The target is single-stranded DNA-binding protein from Bifidobacterium.

Target sequence: MSINEIKTTVFGFMGTQPARLGQPGTTPVCSFRLGSTPAYYDAAAGVWKRKSTTWLTVKAFRTLAVNALACLHKGDPVMVTGSLVTEEWTSDGQPHSSLVLVADGIGHDLARGQDTFTRIRSGTAPIDEGAAGADPWTTPLTSSPSETAPASSVPSAAERTPVGTSNAG

Starting nanobody, numbered sequentially along the chain: EVQLVESGGGLVQPGGSLRLSCAASGWNMYYNLISWVRQAPGKGLEWVATILEYLNDIDYVDSVKGRFTISRDNAKKSLYLQMNSLRAEDTAVYYCAKETNFEPGFFSRGQGTLVTVSS

Co-folded model of the target and the binder:
């Protein structure tokens, strides 16, 4: 049970390409920068005016991460819903923090354009909404696990680390 | 940057066991990928194991599956790597590492702790 979560939905644009964090074969994690620029119509001036852009880092996990990496690009208009959390660190003895949006859902913002959807099937579950037809409520026996299938597949990428001096601490 | 301090390395015979520790200070690991990586003499860094607490996901490189176990102790703010059935090829400097949120492909790590497996 979680309490005091800050749930929010942010509309904006992709400021960077989505990037895969972590070693291939581990839990998929995707990160990108999201810019959100509020605007309003100034009727007295007859023009739209923009406020400052708010920048957030978005993290997505598991299947959402895989799909985001496959279909989102820098500049895309998107909406992201999830939990707003603080990440903290220390640099040169000074504390720092930033806000991160941990995504539950991501979509292209259709107020800004069109998209083509491709359904991705995860595994060979016997209950298949495409085949079963009418009643999505008949088989709650196995909730579709939003799993990673890390066991497969591609060899690990050699690249998890920069050129490594290591001795920061 | 996260302060990560590895400890628990040493000299052990093949087939032996060792438990490495990583003390993490001043931050919350919950949403971050935290890994053990190692560097054998004259070689590059090799990923060993990763834990993501948020999802209770744990992954290992194939060569250590069934022999190594990653775990954590929230009360001590520590990460552990239990290494059993050690082999000569496990000899390396072991690092605890966190990937940085703003520069994918980079991560911060401690000084490392040396594990030597030798008869």
């Amino acid at each position: 049970m979680s309490i005091n979560e800050i749930k929010t939905t942010v509309f904006g644009f992709m400021g960077t390409q989505p990037a895969r964090l972590g070693q291939p074969g581990t839990t998929p994690v995707c990160s990108f920068r999201l810019g959100s620029t509020p605007a309003y119509y100034d009727a007295a001036a007859g023009v739209w005016k923009r406020k400052s852009t708010t920048w957030l880092t978005v993290k997505a996990f598991r299947t959402l991460a895989v799909n985001a990496l496959a279909c989102l690009h820098k500049g895309d208009p998107v909406m992201v819903t999830g939990s707003l959390v603080t990440e903290e660190w220390t640099s040169d003895g000074q504390p720092h923090s930033s806000l991160v949006l941990v995504a539950d859902g991501i979509g292209h913002d259709l107020a800004r354009g069109q998209d083509t959807f491709t359904r991705i099937r995860s595994g060979t579950a016997p209950i298949d909404e495409g085949a079963a037809g009418a009643d999505p409520w008949t088989t709650p026996l196995t909730s579709s696990p939003s799993e990673t299938a890390p066991a497969s597949s591609v060899p690990s990428a050699a690249e998890r680390t920069p050129v490594g001096t290591s001795n920061a601490g | 940057e996260v302060q990560l301090v590895e400890s628990g390395g040493g000299l052990v015979q093949p087939g032996g066991s060792l438990r490495l520790s990583c003390a993490a200070s001043g931050w919350n690991m919950y949403y971050n990928l935290i890994s053990w990586v190692r560097q054998a003499p004259g070689k590059g860094l090799e990923w060993v194991a990763t834990i993501l607490e948020y999802l209770n996901d744990i992954d290992y490189v194939d060569s250590v599956k069934g022999r190594f176990t990653i775990s954590r102790d929230n009360a001590k703010k520590s990460l552990y790597l239990q290494m059993n059935s050690l082999r000569a090829e496990d000899t390396a400097v072991y690092y605890c590492a966190k990937e940085t949120n703003f520069e994918p492909g980079f991560f911060s790590r401690g000084q490392g702790t040396l594990v030597t497996v030798s008869s």

All structures and binding effects described here are computed, not measured.

## Mutant 1: N101D

Scoring N101D suggests essentially unchanged predicted binding. In CDR3, N101 hydrogen-bonds to the target's K59 and E87. Aspartate forms a salt bridge with K59 and a backbone hydrogen bond to target S31, but puts a negative charge beside E87. Attraction and repulsion may cancel, and the starting sequence remains the working design.

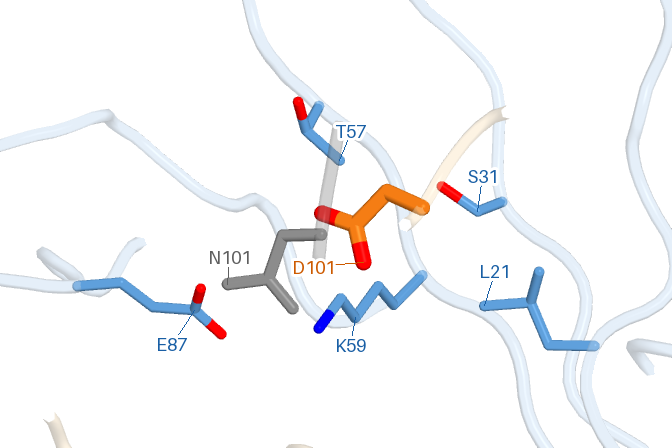
N101D, with the old side chain in gray, the new one in orange, and target L21, S31, T57, K59 and E87 in blue. Each close-up shows one of several predicted models, with close polar atoms joined by dashes; the description keeps to bonds found in a majority of the models.

## Mutant 2: E99T

The predicted interaction with the target is largely unaffected by E99T. In CDR3, E99 rests against target L21 and hydrogen-bonds to the backbone of target G22. Threonine hardly reaches either, although binder T50 gains a contact with target T26 that may compensate. The mutation is not kept.

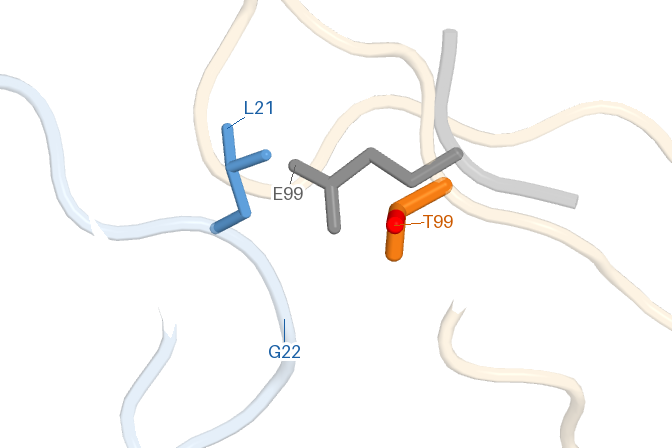
E99T beside target L21 and G22.

## Mutant 3: E99F

The binder with E99F is predicted to underperform the working design. It cannot be placed reliably on the target, so what replaces glutamate's contacts is unknown. A rigid aromatic ring may be too bulky beside target L21 and G22. E99 stays.

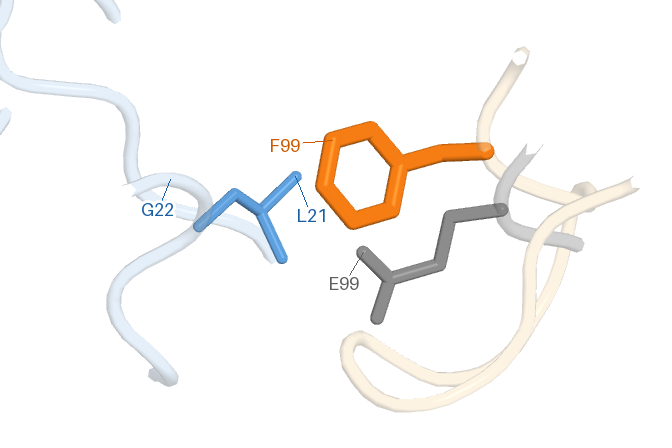
E99F beside target L21 and G22.

## Mutant 4: N101T

N101T improves predicted target engagement. Threonine keeps asparagine's packing against target K59 and its hydrogen bond to target E87, and adds a backbone hydrogen bond to target S31. Hydrogen bonds to K59 from this position and from binder N32 are lost.

Aspartate also reaches S31 without benefit, so that bond alone is an unlikely explanation. Threonine's advantage may be a compact, neutral side chain that fits beside two opposite charges. N101T enters the working design.

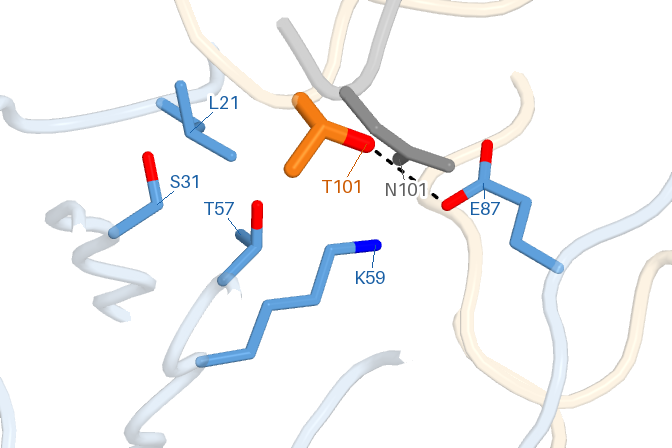
N101T among target L21, S31, T57, K59 and E87.

## Mutant 5: T100N

For T100N, the calculation suggests better binding. This CDR3 position is peripheral: threonine only grazes target L21, and asparagine only grazes target L21 and W89. The contacts do not explain the gain. The working design becomes T100N/N101T.

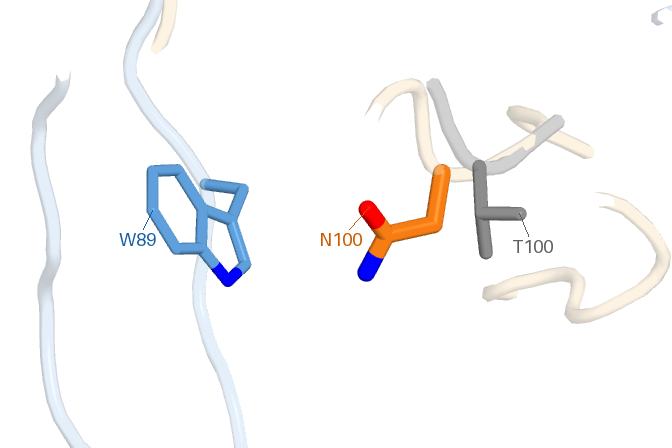
T100N near target W89, with the old binder laid onto the new pose.

## Mutant 6: L52N

The modelled interaction suffers badly with L52N. In CDR2, L52 lies against target T27 and F61, whereas the mutant has no dependable binding pose. Asparagine is similar in size but polar, and is probably a poor partner for the aromatic ring of F61. Leucine is retained.

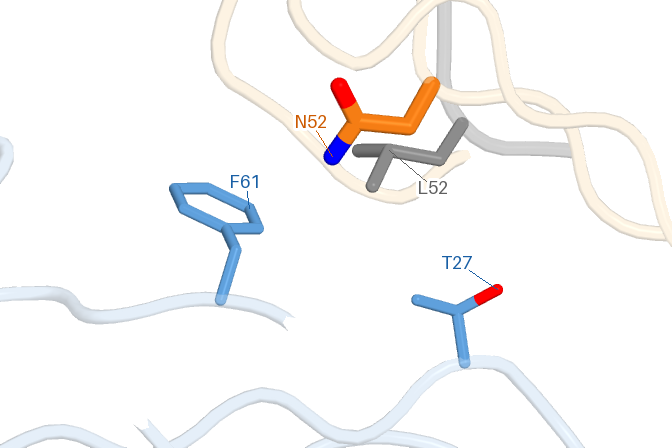
L52N beside target T27 and F61.

## Mutant 7: T101K

The binder with T101K is expected to bind less well than the working design. There, T101 hydrogen-bonds to target S31, K59 and E87. Lysine loses these bonds and merely brushes target R20 and L21 in a shifted pose. Binder N28 gains a backbone hydrogen bond with target E88, but binder F102 leaves target T57, E87 and W89. A long, positive side chain plausibly fits poorly next to K59, and T101 stays.

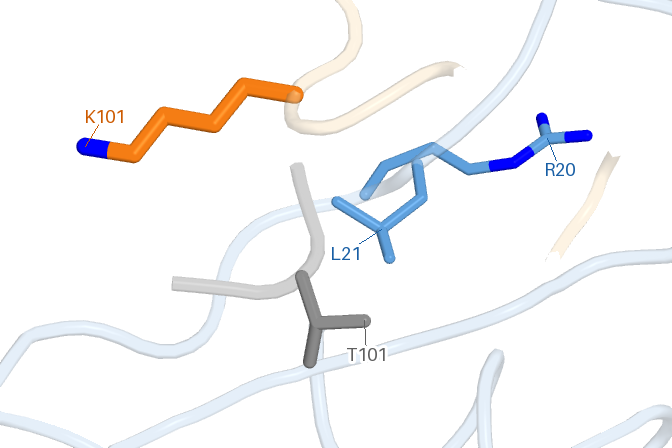
T101K near target R20 and L21, with the old binder laid onto the new pose.

## Mutant 8: D57M

D57M sharply reduces predicted target engagement. In CDR2, D57 touches and hydrogen-bonds to target T27 and forms a salt bridge with target R62. Methionine has no charge and is a poor hydrogen-bond partner, which may be why no reliable pose emerges. Aspartate is retained.

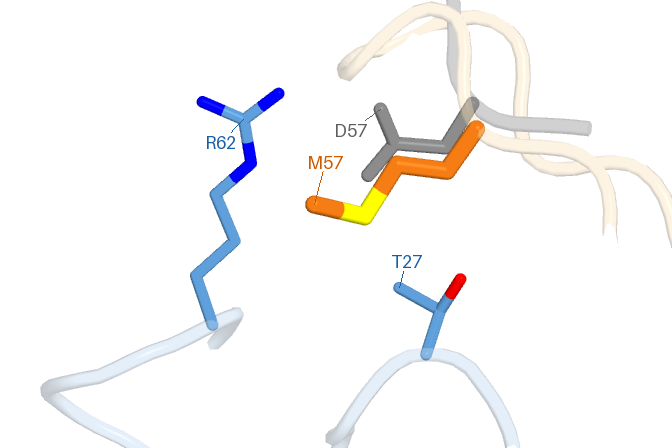
D57M beside target T27 and R62.

## Mutant 9: E99D

Scoring E99D points to stronger predicted binding. Aspartate keeps the contact with target L21 but gives up glutamate's hydrogen bond to the target's G22 backbone, and the pose shifts. Since threonine makes little difference and phenylalanine does harm, the position may prefer a side chain that is both short and acidic, though no new contact accounts for this. The working design becomes E99D/T100N/N101T.

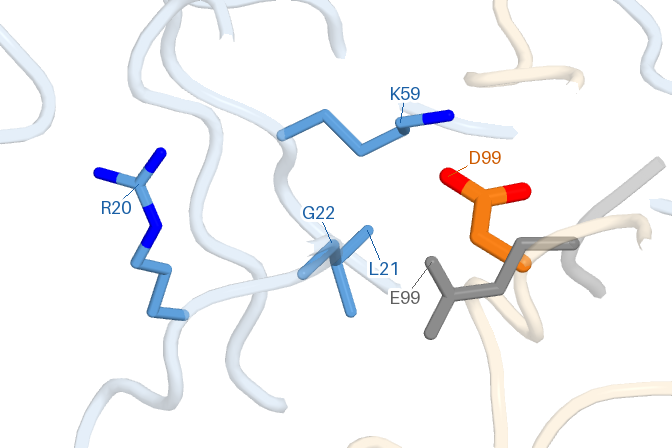
E99D among target R20, L21, G22 and K59.

## Mutant 10: Y31R

The computed interaction suffers severely with Y31R. In CDR1, Y31 covers target F61, V85 and V102, while its backbone hydrogen-bonds to target K59. The arginine mutant has no trustworthy placement. It probably brings an unwelcome positive charge to a hydrophobic patch bordered by lysine. Tyrosine stays.

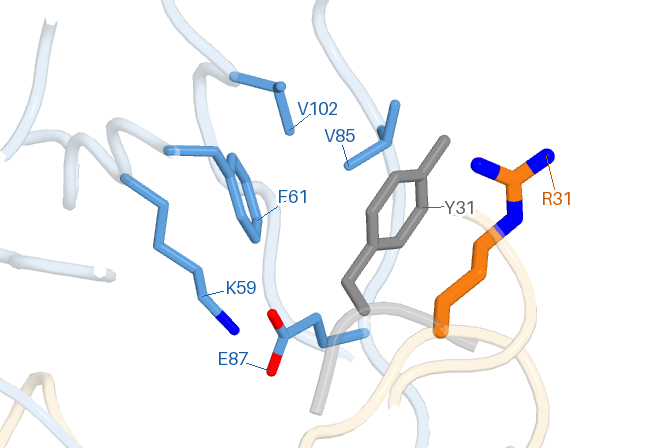
Y31R laid onto the earlier design's pose, near target K59, F61, V85, E87 and V102.

## Mutant 11: N100Y

The binder with N100Y is predicted to fall short of the working design. Where asparagine scarcely meets the target, tyrosine lies against target G22 and forms a backbone hydrogen bond with it. The pose shifts, bringing binder V2, S25 and N28 to target W89, T90 and E88, respectively.

Meanwhile, binder T50 loses target T26, and binder L52 and D59 lose contacts with target T27. These CDR2 losses appear to outweigh the gains, and N100 stays.

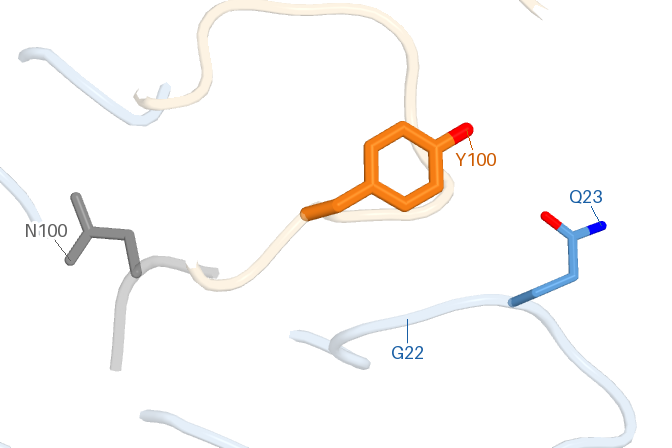
N100Y near target G22 and Q23, with the old binder laid onto the new pose.

## Mutant 12: F102L

Predicted target engagement is greatly reduced by F102L. In CDR3, F102 sits against target T57, S98 and V100. Leucine keeps the first two but trades V100 for target W89, and binder N32 loses its hydrogen bond to target E87. Hydrophobicity alone seems insufficient, perhaps because the broad ring covers this surface better. Phenylalanine is retained.

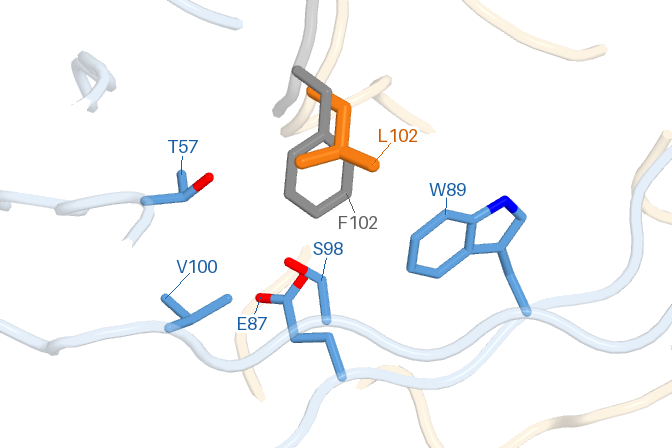
F102L among target T57, E87, W89, S98 and V100.

## Mutant 13: T101N

For T101N, the calculation suggests much poorer binding. Restoring the starting asparagine replaces threonine's hydrogen bonds to target S31, K59 and E87 with glancing contacts. Binder F102 also loses target S98 and V100, and binder P104 loses target L21. Hydrogen bonds from binder N32 to target K59 and from binder D99 to the target's G22 backbone do not compensate. Threonine may help seat the neighbouring CDR3 residues, and it stays.

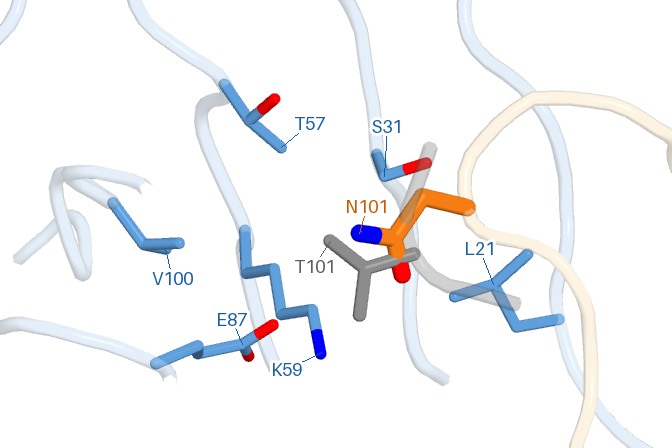
T101N among target L21, S31, T57, K59, E87 and V100.

## Mutant 14: N32R

The predicted interaction deteriorates greatly with N32R. In CDR1, N32 hydrogen-bonds to target E87. Arginine could in principle pair with that glutamate, but the mutant yields no credible pose. Its length, or its charge so near target K59, may be responsible. Asparagine is retained.

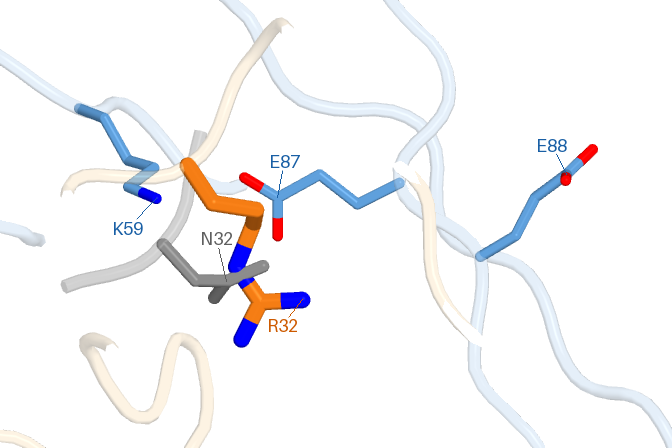
N32R near target K59, E87 and E88.

## Mutant 15: W27F

The binder with W27F roughly matches the working design in predicted binding. In CDR1, tryptophan only skims target E88, and phenylalanine only skims target E88 and W89. The pose shifts, and binder E1 meets target S91 and hydrogen-bonds to the backbone of target D92, close to that residue's like charge. Neither ring appears to contribute much directly, and the mutation is not kept.

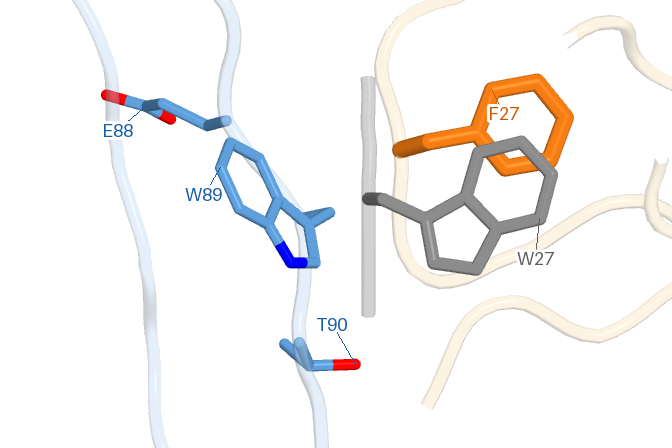
W27F near target E88, W89 and T90.

## The resulting design and the target's preferences

The best design is E99D/T100N/N101T. It is predicted to bind far better than the start, with moderate confidence in the modelled interface.

Final sequence: EVQLVESGGGLVQPGGSLRLSCAASGWNMYYNLISWVRQAPGKGLEWVATILEYLNDIDYVDSVKGRFTISRDNAKKSLYLQMNSLRAEDTAVYYCAKDNTFEPGFFSRGQGTLVTVSS

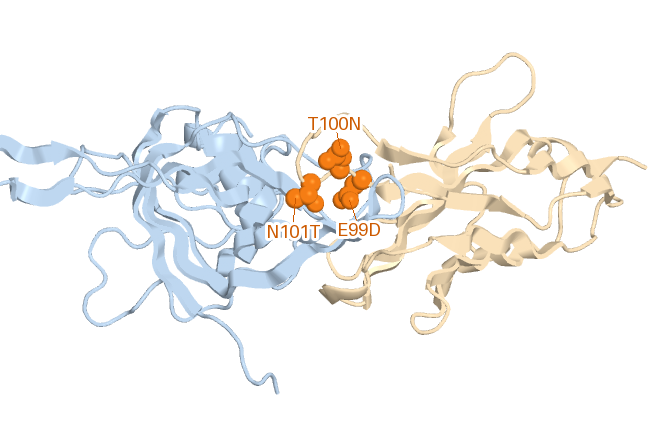
The final complex, with the target in pale blue, the binder in pale orange, and side chains that differ from the start as orange spheres.

The predictions favor hydrophobic cover over the target's strands: an aromatic ring at binder position 31 for target F61, V85 and V102, leucine at 52 for target F61, and phenylalanine at 102 for target T57, S98 and V100. Binder L33, W47, Y54, L55 and P104 add further packing, but their tolerance of mutation is untested.

At the target's K59 and E87, the predictions favor small, neutral hydrogen-bonding residues, namely binder T101 and N32. Along the target's loops, they favor aspartate at binder position 57, facing target T27 and R62, and at 99, beside target L21. Asparagine is the preferred residue of those tried at binder position 100, for reasons the contacts leave open.

The changes to avoid, on these predictions, are long positive side chains at binder positions 31, 32 and 101, aromatic bulk at 99 and 100, polarity at 52, and loss of the acid at 57 or the ring at 102. New contacts around target E88 to D92 accompany no predicted improvement, so preserving the CDR2 and CDR3 contacts takes priority.